How can a small protein grip a surface where aromatic rings lie among charged side chains? The rings offer something to pack against, but any charge covered along with them loses water and needs a partner in return. This is the problem posed by a largely helical site on a DUF2239 domain-containing protein, the target here for a 65-residue minibinder.

The target sequence is: MTATPFLPSYTAFDGHRRIASGPLATVALAVKCIAGDGMAGTVLIFDDATGRSIDLDLRGTADEVRARYAPPARDVAQDAGTAGDPAGAAEQRGRGRPKLGVVSREVTLLPRHWDWLAAQPGGASVALRKLVEDARRTHAAADRRRDAQARAYHFMSALAGDLPGFEEATRMLYANDLTRMAERIAGWPDDVRDHALALARGELPPSTEAC

The starting binder is: EKRIKVPESILLRLARKAFRKFPRTRDPKYLEFNLKLIRMAKVKKGELSEEDYKDYQEYKKIINQ

Predicted structure:
Amino acid sequence: MTATPFLPSYTAFDGHRRIASGPLATVALAVKCIAGDGMAGTVLIFDDATGRSIDLDLRGTADEVRARYAPPARDVAQDAGTAGDPAGAAEQRGRGRPKLGVVSREVTLLPRHWDWLAAQPGGASVALRKLVEDARRTHAAADRRRDAQARAYHFMSALAGDLPGFEEATRMLYANDLTRMAERIAGWPDDVRDHALALARGELPPSTEAC
Amino acid sequence: EKRIKVPESILLRLARKAFRKFPRTRDPKYLEFNLKLIRMAKVKKGELSEEDYKDYQEYKKIINQ
């Protein structure tokens, strides 16, 4: 029941106005429609995962563009179930960890490290597993923050690099002070401000599947 | 006052290089170099004063070392 994948998201801007968001084919068609013949040169299309602009091939008919950018057909309904709770053998779409899944390995630590680990609740092995899991969790959170900072930076530098407050907003972004970042960009065009904050917070725009 | 033209693309490429060095070194000067270079490219359109041009040359030297 877990492992819900995110949806790729793209957002098109005409100047400072957001004109489309959603899957790549949807955005490509929206840009083709709005740009008509000869107006496509002012629209920027951003990959919301990276904040970088991308170039699309909009030549041909709408059907050709749709086919060119259609998502892969392999969308698995991976609710097949790693059932087995509380059965102990199941590895869900994510992983399960049966208690028998631990593996012993030899490690060398300083004597004072062993003494400290042995004194912890549950003994050295339990303490060490908890420390490793905590470190893994912290590393993943730092990676997510770094990715959010980078995608917000790339978007802002492309569309807002000459707007008032850009430098201080970028400093606040990398200090991870999104409250102050929001204050510094409150006067930006609404669509640019809102998208920059969404990227920085890890909030992707809604899918356009509402049609 | 005299202005020295540096192509915007050169300024932005150097800014990106500084941006990539900032996480590796944890040195805040690379973030500041990035922001100054973006200002030179996006606000000043590459038309640098003599003072800006000296700063640009110093940033370039440090970033490329």
């Amino acid at each position: 029941m877990t492992a819900t994948p995110f949806l790729p998201s793209y957002t098109a801007f005409d100047g400072h106005r957001r004109i489309a968001s959603g899957p790549l084919a949807t955005v490509a068609l929206a840009v083709k429609c709005i740009a008509g013949d000869g107006m496509a040169g002012t629209v920027l299309i951003f990959d919301d995962a990276t904040g970088r602009s991308i170039d699309l091939d909009l030549r041909g008919t709408a059907d050709e563009v749709r086919a060119r950018y259609a998502p892969p057909a392999r969308d698995v309904a991976q609710d097949a179930g790693t059932a087995g709770d509380p059965a102990g053998a199941a590895e869900q779409r994510g992983r399960g960890r049966p208690k028998l899944g631990v593996v012993s390995r030899e490690v060398t630590l300083l004597p004072r490290h062993w003494d400290w680990l042995a004194a912890q609740p549950g003994g050295a092995s339990v303490a060490l597993r908890k420390l490793v899991e905590d470190a893994r969790r912290t590393h993943a959170a730092a990676d997510r923050r770094r990715d959010a900072q980078a995608r917000a930076y790339h978007f802002m530098s492309a569309l807002a690099g000459d707007l008032p407050g850009f430098e201080e907003a970028t400093r606040m972004l990398y200090a991870n002070d999104l409250t102050r970042m929001a204050e510094r960009i409150a006067g930006w065009p609404d669509d640019v401000r809102d998208h920059a904050l969404a990227l920085a917070r890890g909030e992707l725009p809604p899918s356009t599947e509402a049609c | 006052e005299k202005r020295i033209k540096v192509p915007e693309s050169i300024l932005l490429r150097l800014a990106r290089k500084a941006f990539r060095k900032f996480p590796r070194t944890r040195d805040p000067k690379y973030l500041e170099f990035n922001l100054k270079l973006i200002r030179m490219a996006k606000v000043k359109k590459g038309e640098l004063s003599e003072e800006d041009y000296k700063d640009y040359q110093e940033y370039k030297k440090i970033i490329n070392q």

All structures here are computed, as is every verdict on whether a change helps, harms or leaves binding alone; nothing is measured. Each mutant is made from and compared with the best design so far, called the incumbent.

What happens with R to M at position 39, in the binder's second helix, where the arginine only grazes the target's E167? The predicted effect is negative, and the mutant has no reliable modelled pose. Methionine is long but uncharged, so the loss may reflect an attraction to the glutamate that needs little direct contact.

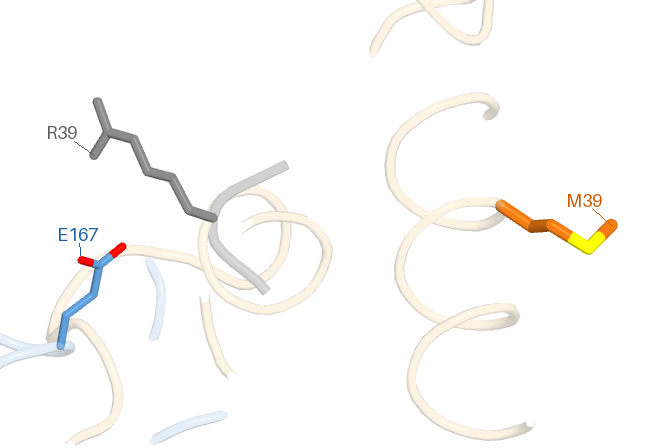
R to M at position 39 is overlaid on the incumbent's pose near target E167, with the old side chain gray, the new one orange and the target blue. Only one of the repeated predictions is pictured each time, with dashes for its possible hydrogen bonds; the text goes by what most predictions agree on, which may be fewer bonds.

The binder's L31, on the same helix, lightly brushes target T170 and Y174, so how does L to H at position 31 fare? Its predicted effect is negative, with no dependable placement on the target. A polar ring probably suits this spot beside a tyrosine less well than a hydrophobic leucine does.

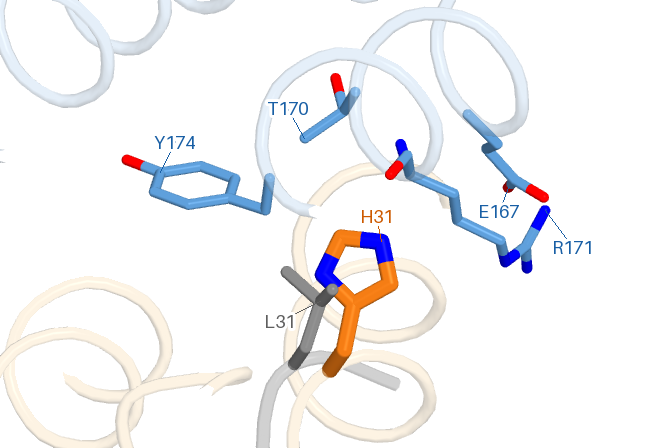
L to H at position 31 is overlaid on the incumbent's pose beside target E167, T170, R171 and Y174.

Farther along, binder V43 rests against D162 in a target loop. What does V to N at position 43 do? The prediction is negative, and the bound arrangement is uncertain. Asparagine can form hydrogen bonds, but it may be a poor replacement for valine's compact nonpolar surface.

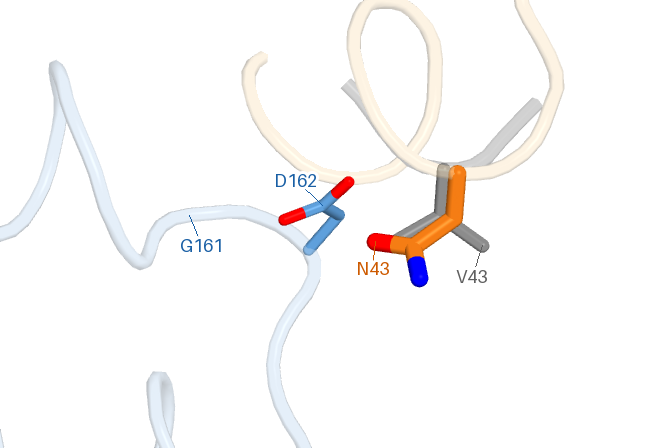
V to N at position 43 is shown with target G161 and D162.

Next door, binder K42 lies against G161 and D162 of that loop. Does K to R at position 42 make a difference? The predicted effect is roughly neutral, so the incumbent keeps its lysine. Arginine still meets G161 and makes a hydrogen bond to the backbone of target S157, but no longer packs against D162. The gain and loss plausibly cancel.

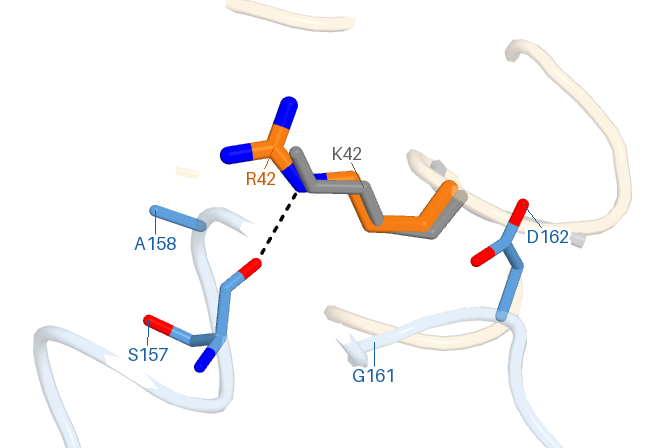
K to R at position 42 is shown with target S157, A158, G161 and D162.

In the binder's second helix, E32 forms a salt bridge with target R171. What follows from E to Y at position 32? The computed effect is negative, and no trustworthy complex emerges. An aromatic ring can stack against arginine, but here that possibility seems not to make up for the lost charge pair.

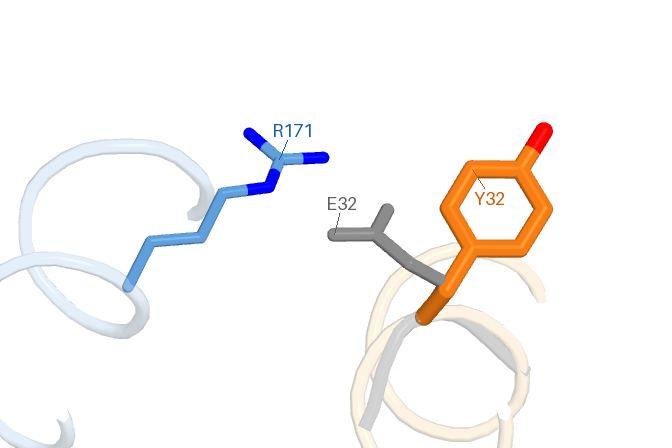
E to Y at position 32 is superimposed on the incumbent's pose next to target R171.

What about E to K at position 32, which gives that same partner of target R171 the opposite charge? This substitution has a negative predicted effect and leaves the pose unresolved. Lysine cannot bridge to arginine, and the two probably repel each other.

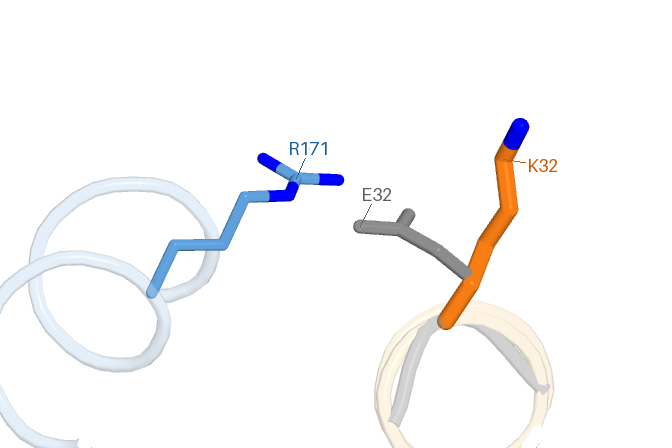
E to K at position 32 appears with target R171, using the incumbent's pose.

Binder N34, also in the second helix, both packs against target Y153 and hydrogen bonds to it. How does N to Y at position 34 compare? It comes out negative in the prediction, without a convincing bound structure. The much larger side chain is unlikely to reproduce the geometry of the short amide's hydrogen bond.

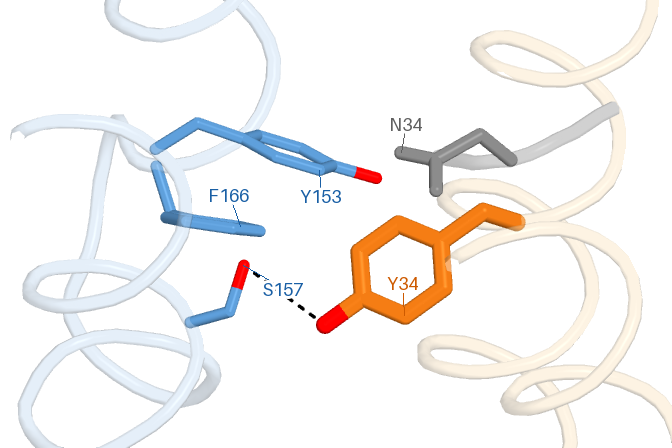
N to Y at position 34 is shown among target Y153, S157 and F166.

The neighboring binder residue, L35, nestles against target E167, T170 and R171. With such polar partners, what does L to S at position 35 bring? The predicted effect is negative, and the binder cannot be placed with confidence. Even charged and polar side chains have carbon-rich stretches, which leucine can cover and serine is probably too small to reach.

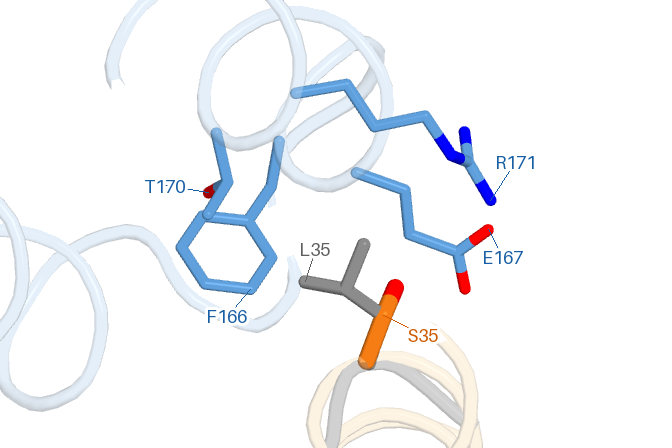
L to S at position 35 is laid onto the incumbent's pose among target F166, E167, T170 and R171.

In the binder's first helix, R24 makes no lasting contact with the target. Does R to Q at position 24 matter? The effect is predicted to be negative, with no secure pose for the mutant. The interface contacts do not explain this result.

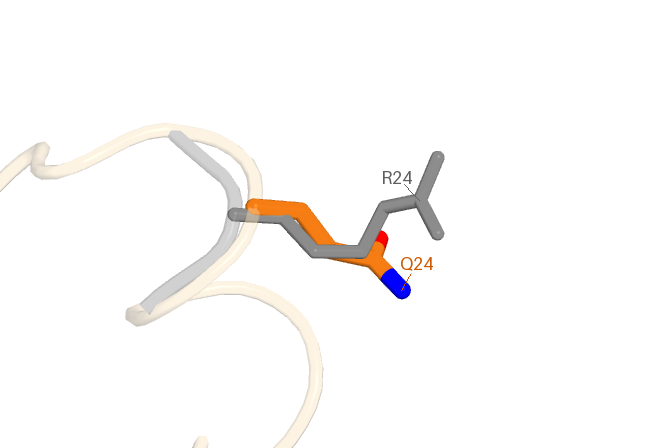
R to Q at position 24 is laid onto the incumbent's pose, with no target residue near enough to draw.

Back at the salt bridge with target R171, what comes of E to F at position 32? The computed effect is negative, and the placement is again uncertain. Phenylalanine and tyrosine both fall short, which points to the missing carboxylate more than to any trouble with tyrosine's hydroxyl.

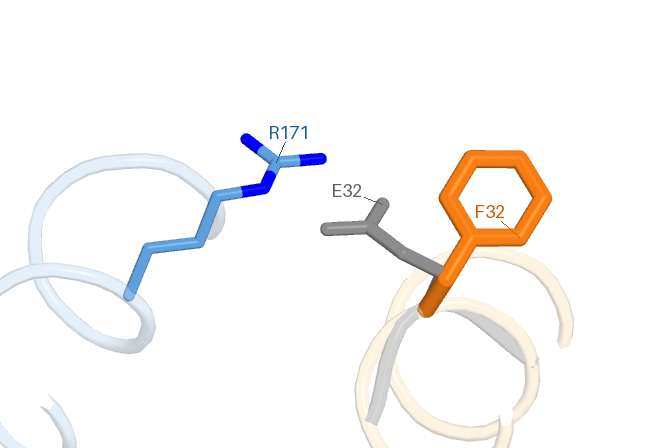
E to F at position 32 is drawn beside target R171 in the incumbent's pose.

Where the binder's asparagine leans on target Y153 and hydrogen bonds to it, what does N to G at position 34 do? The predicted effect is negative, leaving the complex poorly defined. Since both a larger and a smaller residue do worse, asparagine's particular fit and hydrogen bond are probably what count.

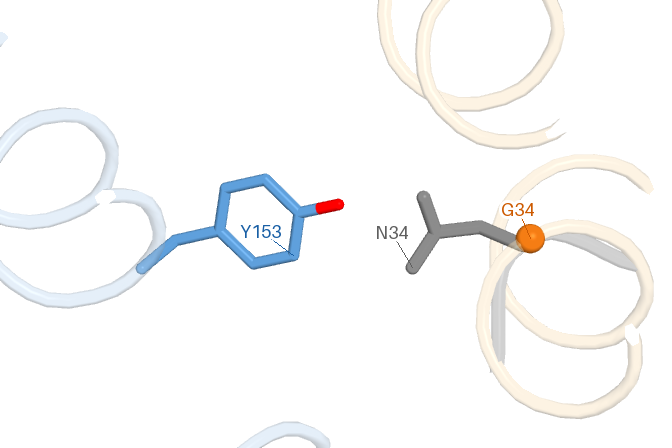
N to G at position 34 is overlaid on the incumbent's pose beside target Y153.

How does R to I at position 39 change things, putting a branched hydrophobic residue where arginine skims target E167? The prediction is negative and supplies no reliable complex. Isoleucine differs from methionine in shape, yet both remove the positive charge, which strengthens the inference that charge is useful here.

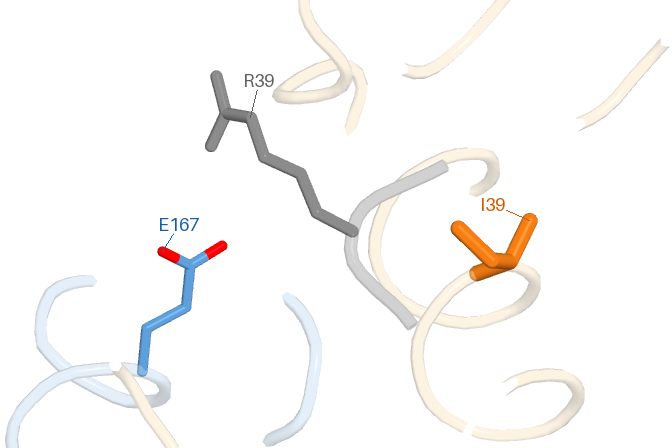
R to I at position 39 is superimposed on the incumbent's pose near target E167.

What if the side chain bridging to target R171 is removed altogether, through E to G at position 32? A negative effect is predicted, and no clear binding mode appears. Glycine may loosen the helix, but the simplest explanation that also covers tyrosine, lysine and phenylalanine is the loss of the salt bridge.

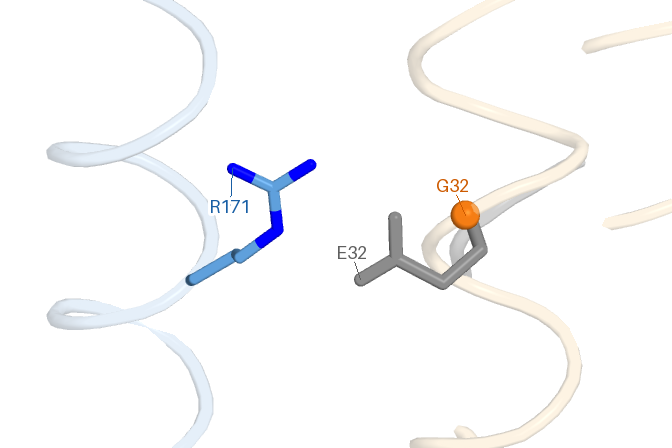
E to G at position 32 is laid onto the incumbent's pose next to target R171.

Binder P23, in the first helix, has no persistent contact with the target. What results from P to K at position 23? The predicted effect is strongly positive, and this mutant replaces the starting design as the incumbent. The lysine itself only grazes target A150. Elsewhere, binder L35 gains packing against target F166, binder F19 loses its packing against target A150, and binder R26 comes near the like-charged target R146. Proline lacks the backbone hydrogen that helical bonding requires, so replacing it may steady the helix and let the binder settle differently on the site.

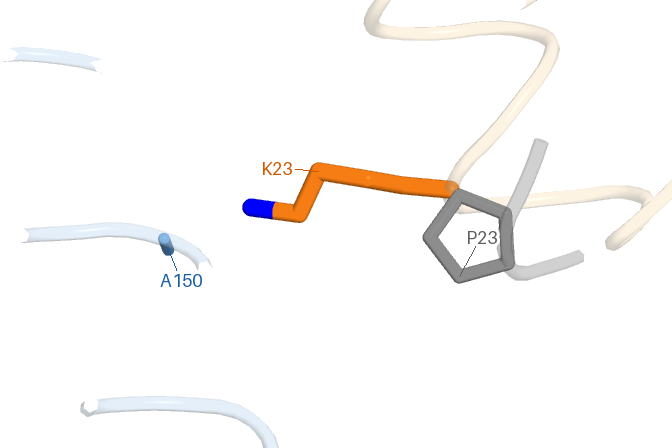
P to K at position 23 is shown with target A150.

On that same helix, the incumbent's F19 sits against target Y153, H154 and Y174. How does F to H at position 19 turn out? Its computed effect is strongly negative, with no dependable pose, so phenylalanine stays. Histidine keeps a ring but is smaller and more polar, and it probably fills this aromatic cluster less well.

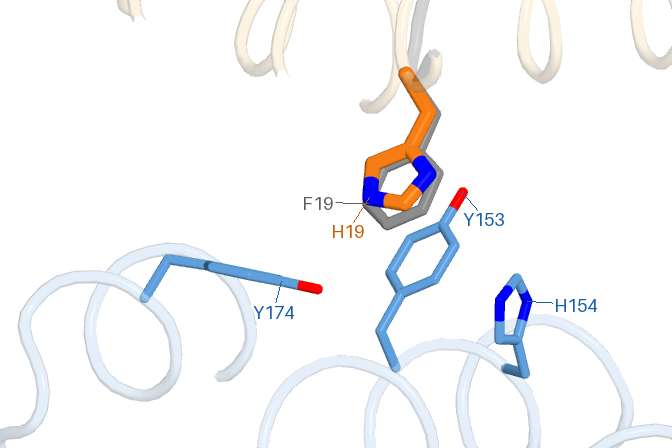
F to H at position 19 is overlaid on the incumbent's pose among target Y153, H154 and Y174.

With binder K23 just brushing target A150, what does K to Q at position 23 bring? The predicted effect is positive, and the mutant becomes the incumbent. Glutamine makes the same faint contact with A150, so the contacts do not explain the gain. Like lysine, it suits a helix better than proline, and its lack of charge may be an advantage in a stretch of the binder already rich in lysine and arginine.

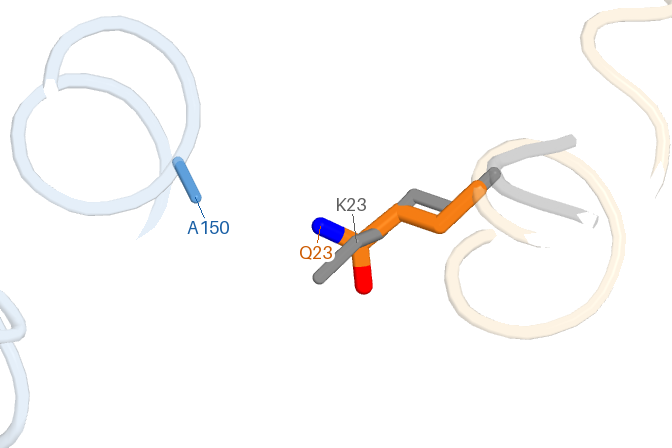
K to Q at position 23 is shown with target A150.

The best design overall is this last mutant. It differs from the start only by P to Q at position 23, ranks far above it in the predictions and has a confidently modelled interface.

Its sequence is: EKRIKVPESILLRLARKAFRKFQRTRDPKYLEFNLKLIRMAKVKKGELSEEDYKDYQEYKKIINQ

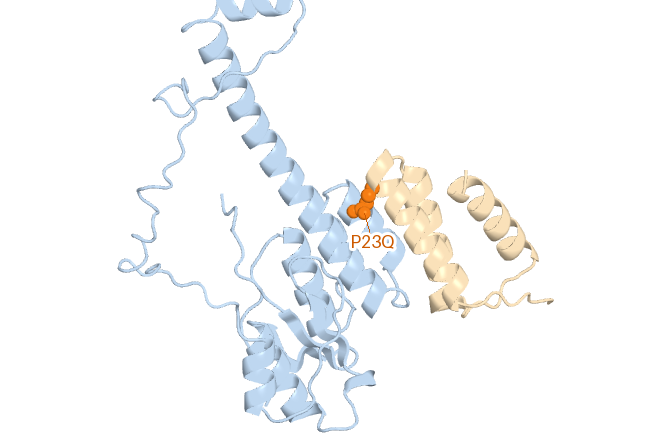
The whole final complex shows the target in pale blue and the binder in pale orange, with the side chain from P to Q at position 23 as orange spheres.

What, then, does this target want from a binder? The predictions favor nonpolar side chains against its aromatic rings. From the binder's first helix, F19 meets target Y153, H154 and Y174, while F22, which no mutant tests, also rests on Y174. From the second helix, L31 packs against target Y174, L35 covers target F166, E167, T170 and R171, and the likewise untested I38 reaches target Y153, G161 and F166.

Around this core, the predictions favor glutamate at binder position 32 to pair with target R171, asparagine at 34 to hydrogen bond with target Y153, and arginine over a hydrophobic residue at 39. At the target's G161 and D162 loop, they accept lysine or arginine at binder position 42 and prefer valine to asparagine at 43. Positions with little or no contact matter too: glutamine leads the residues tried at 23, while arginine outranks glutamine at 24. The predictions argue against proline at 23, against polar replacements for the nonpolar contacts, and against giving up the salt bridge to target R171 or the hydrogen bond to target Y153.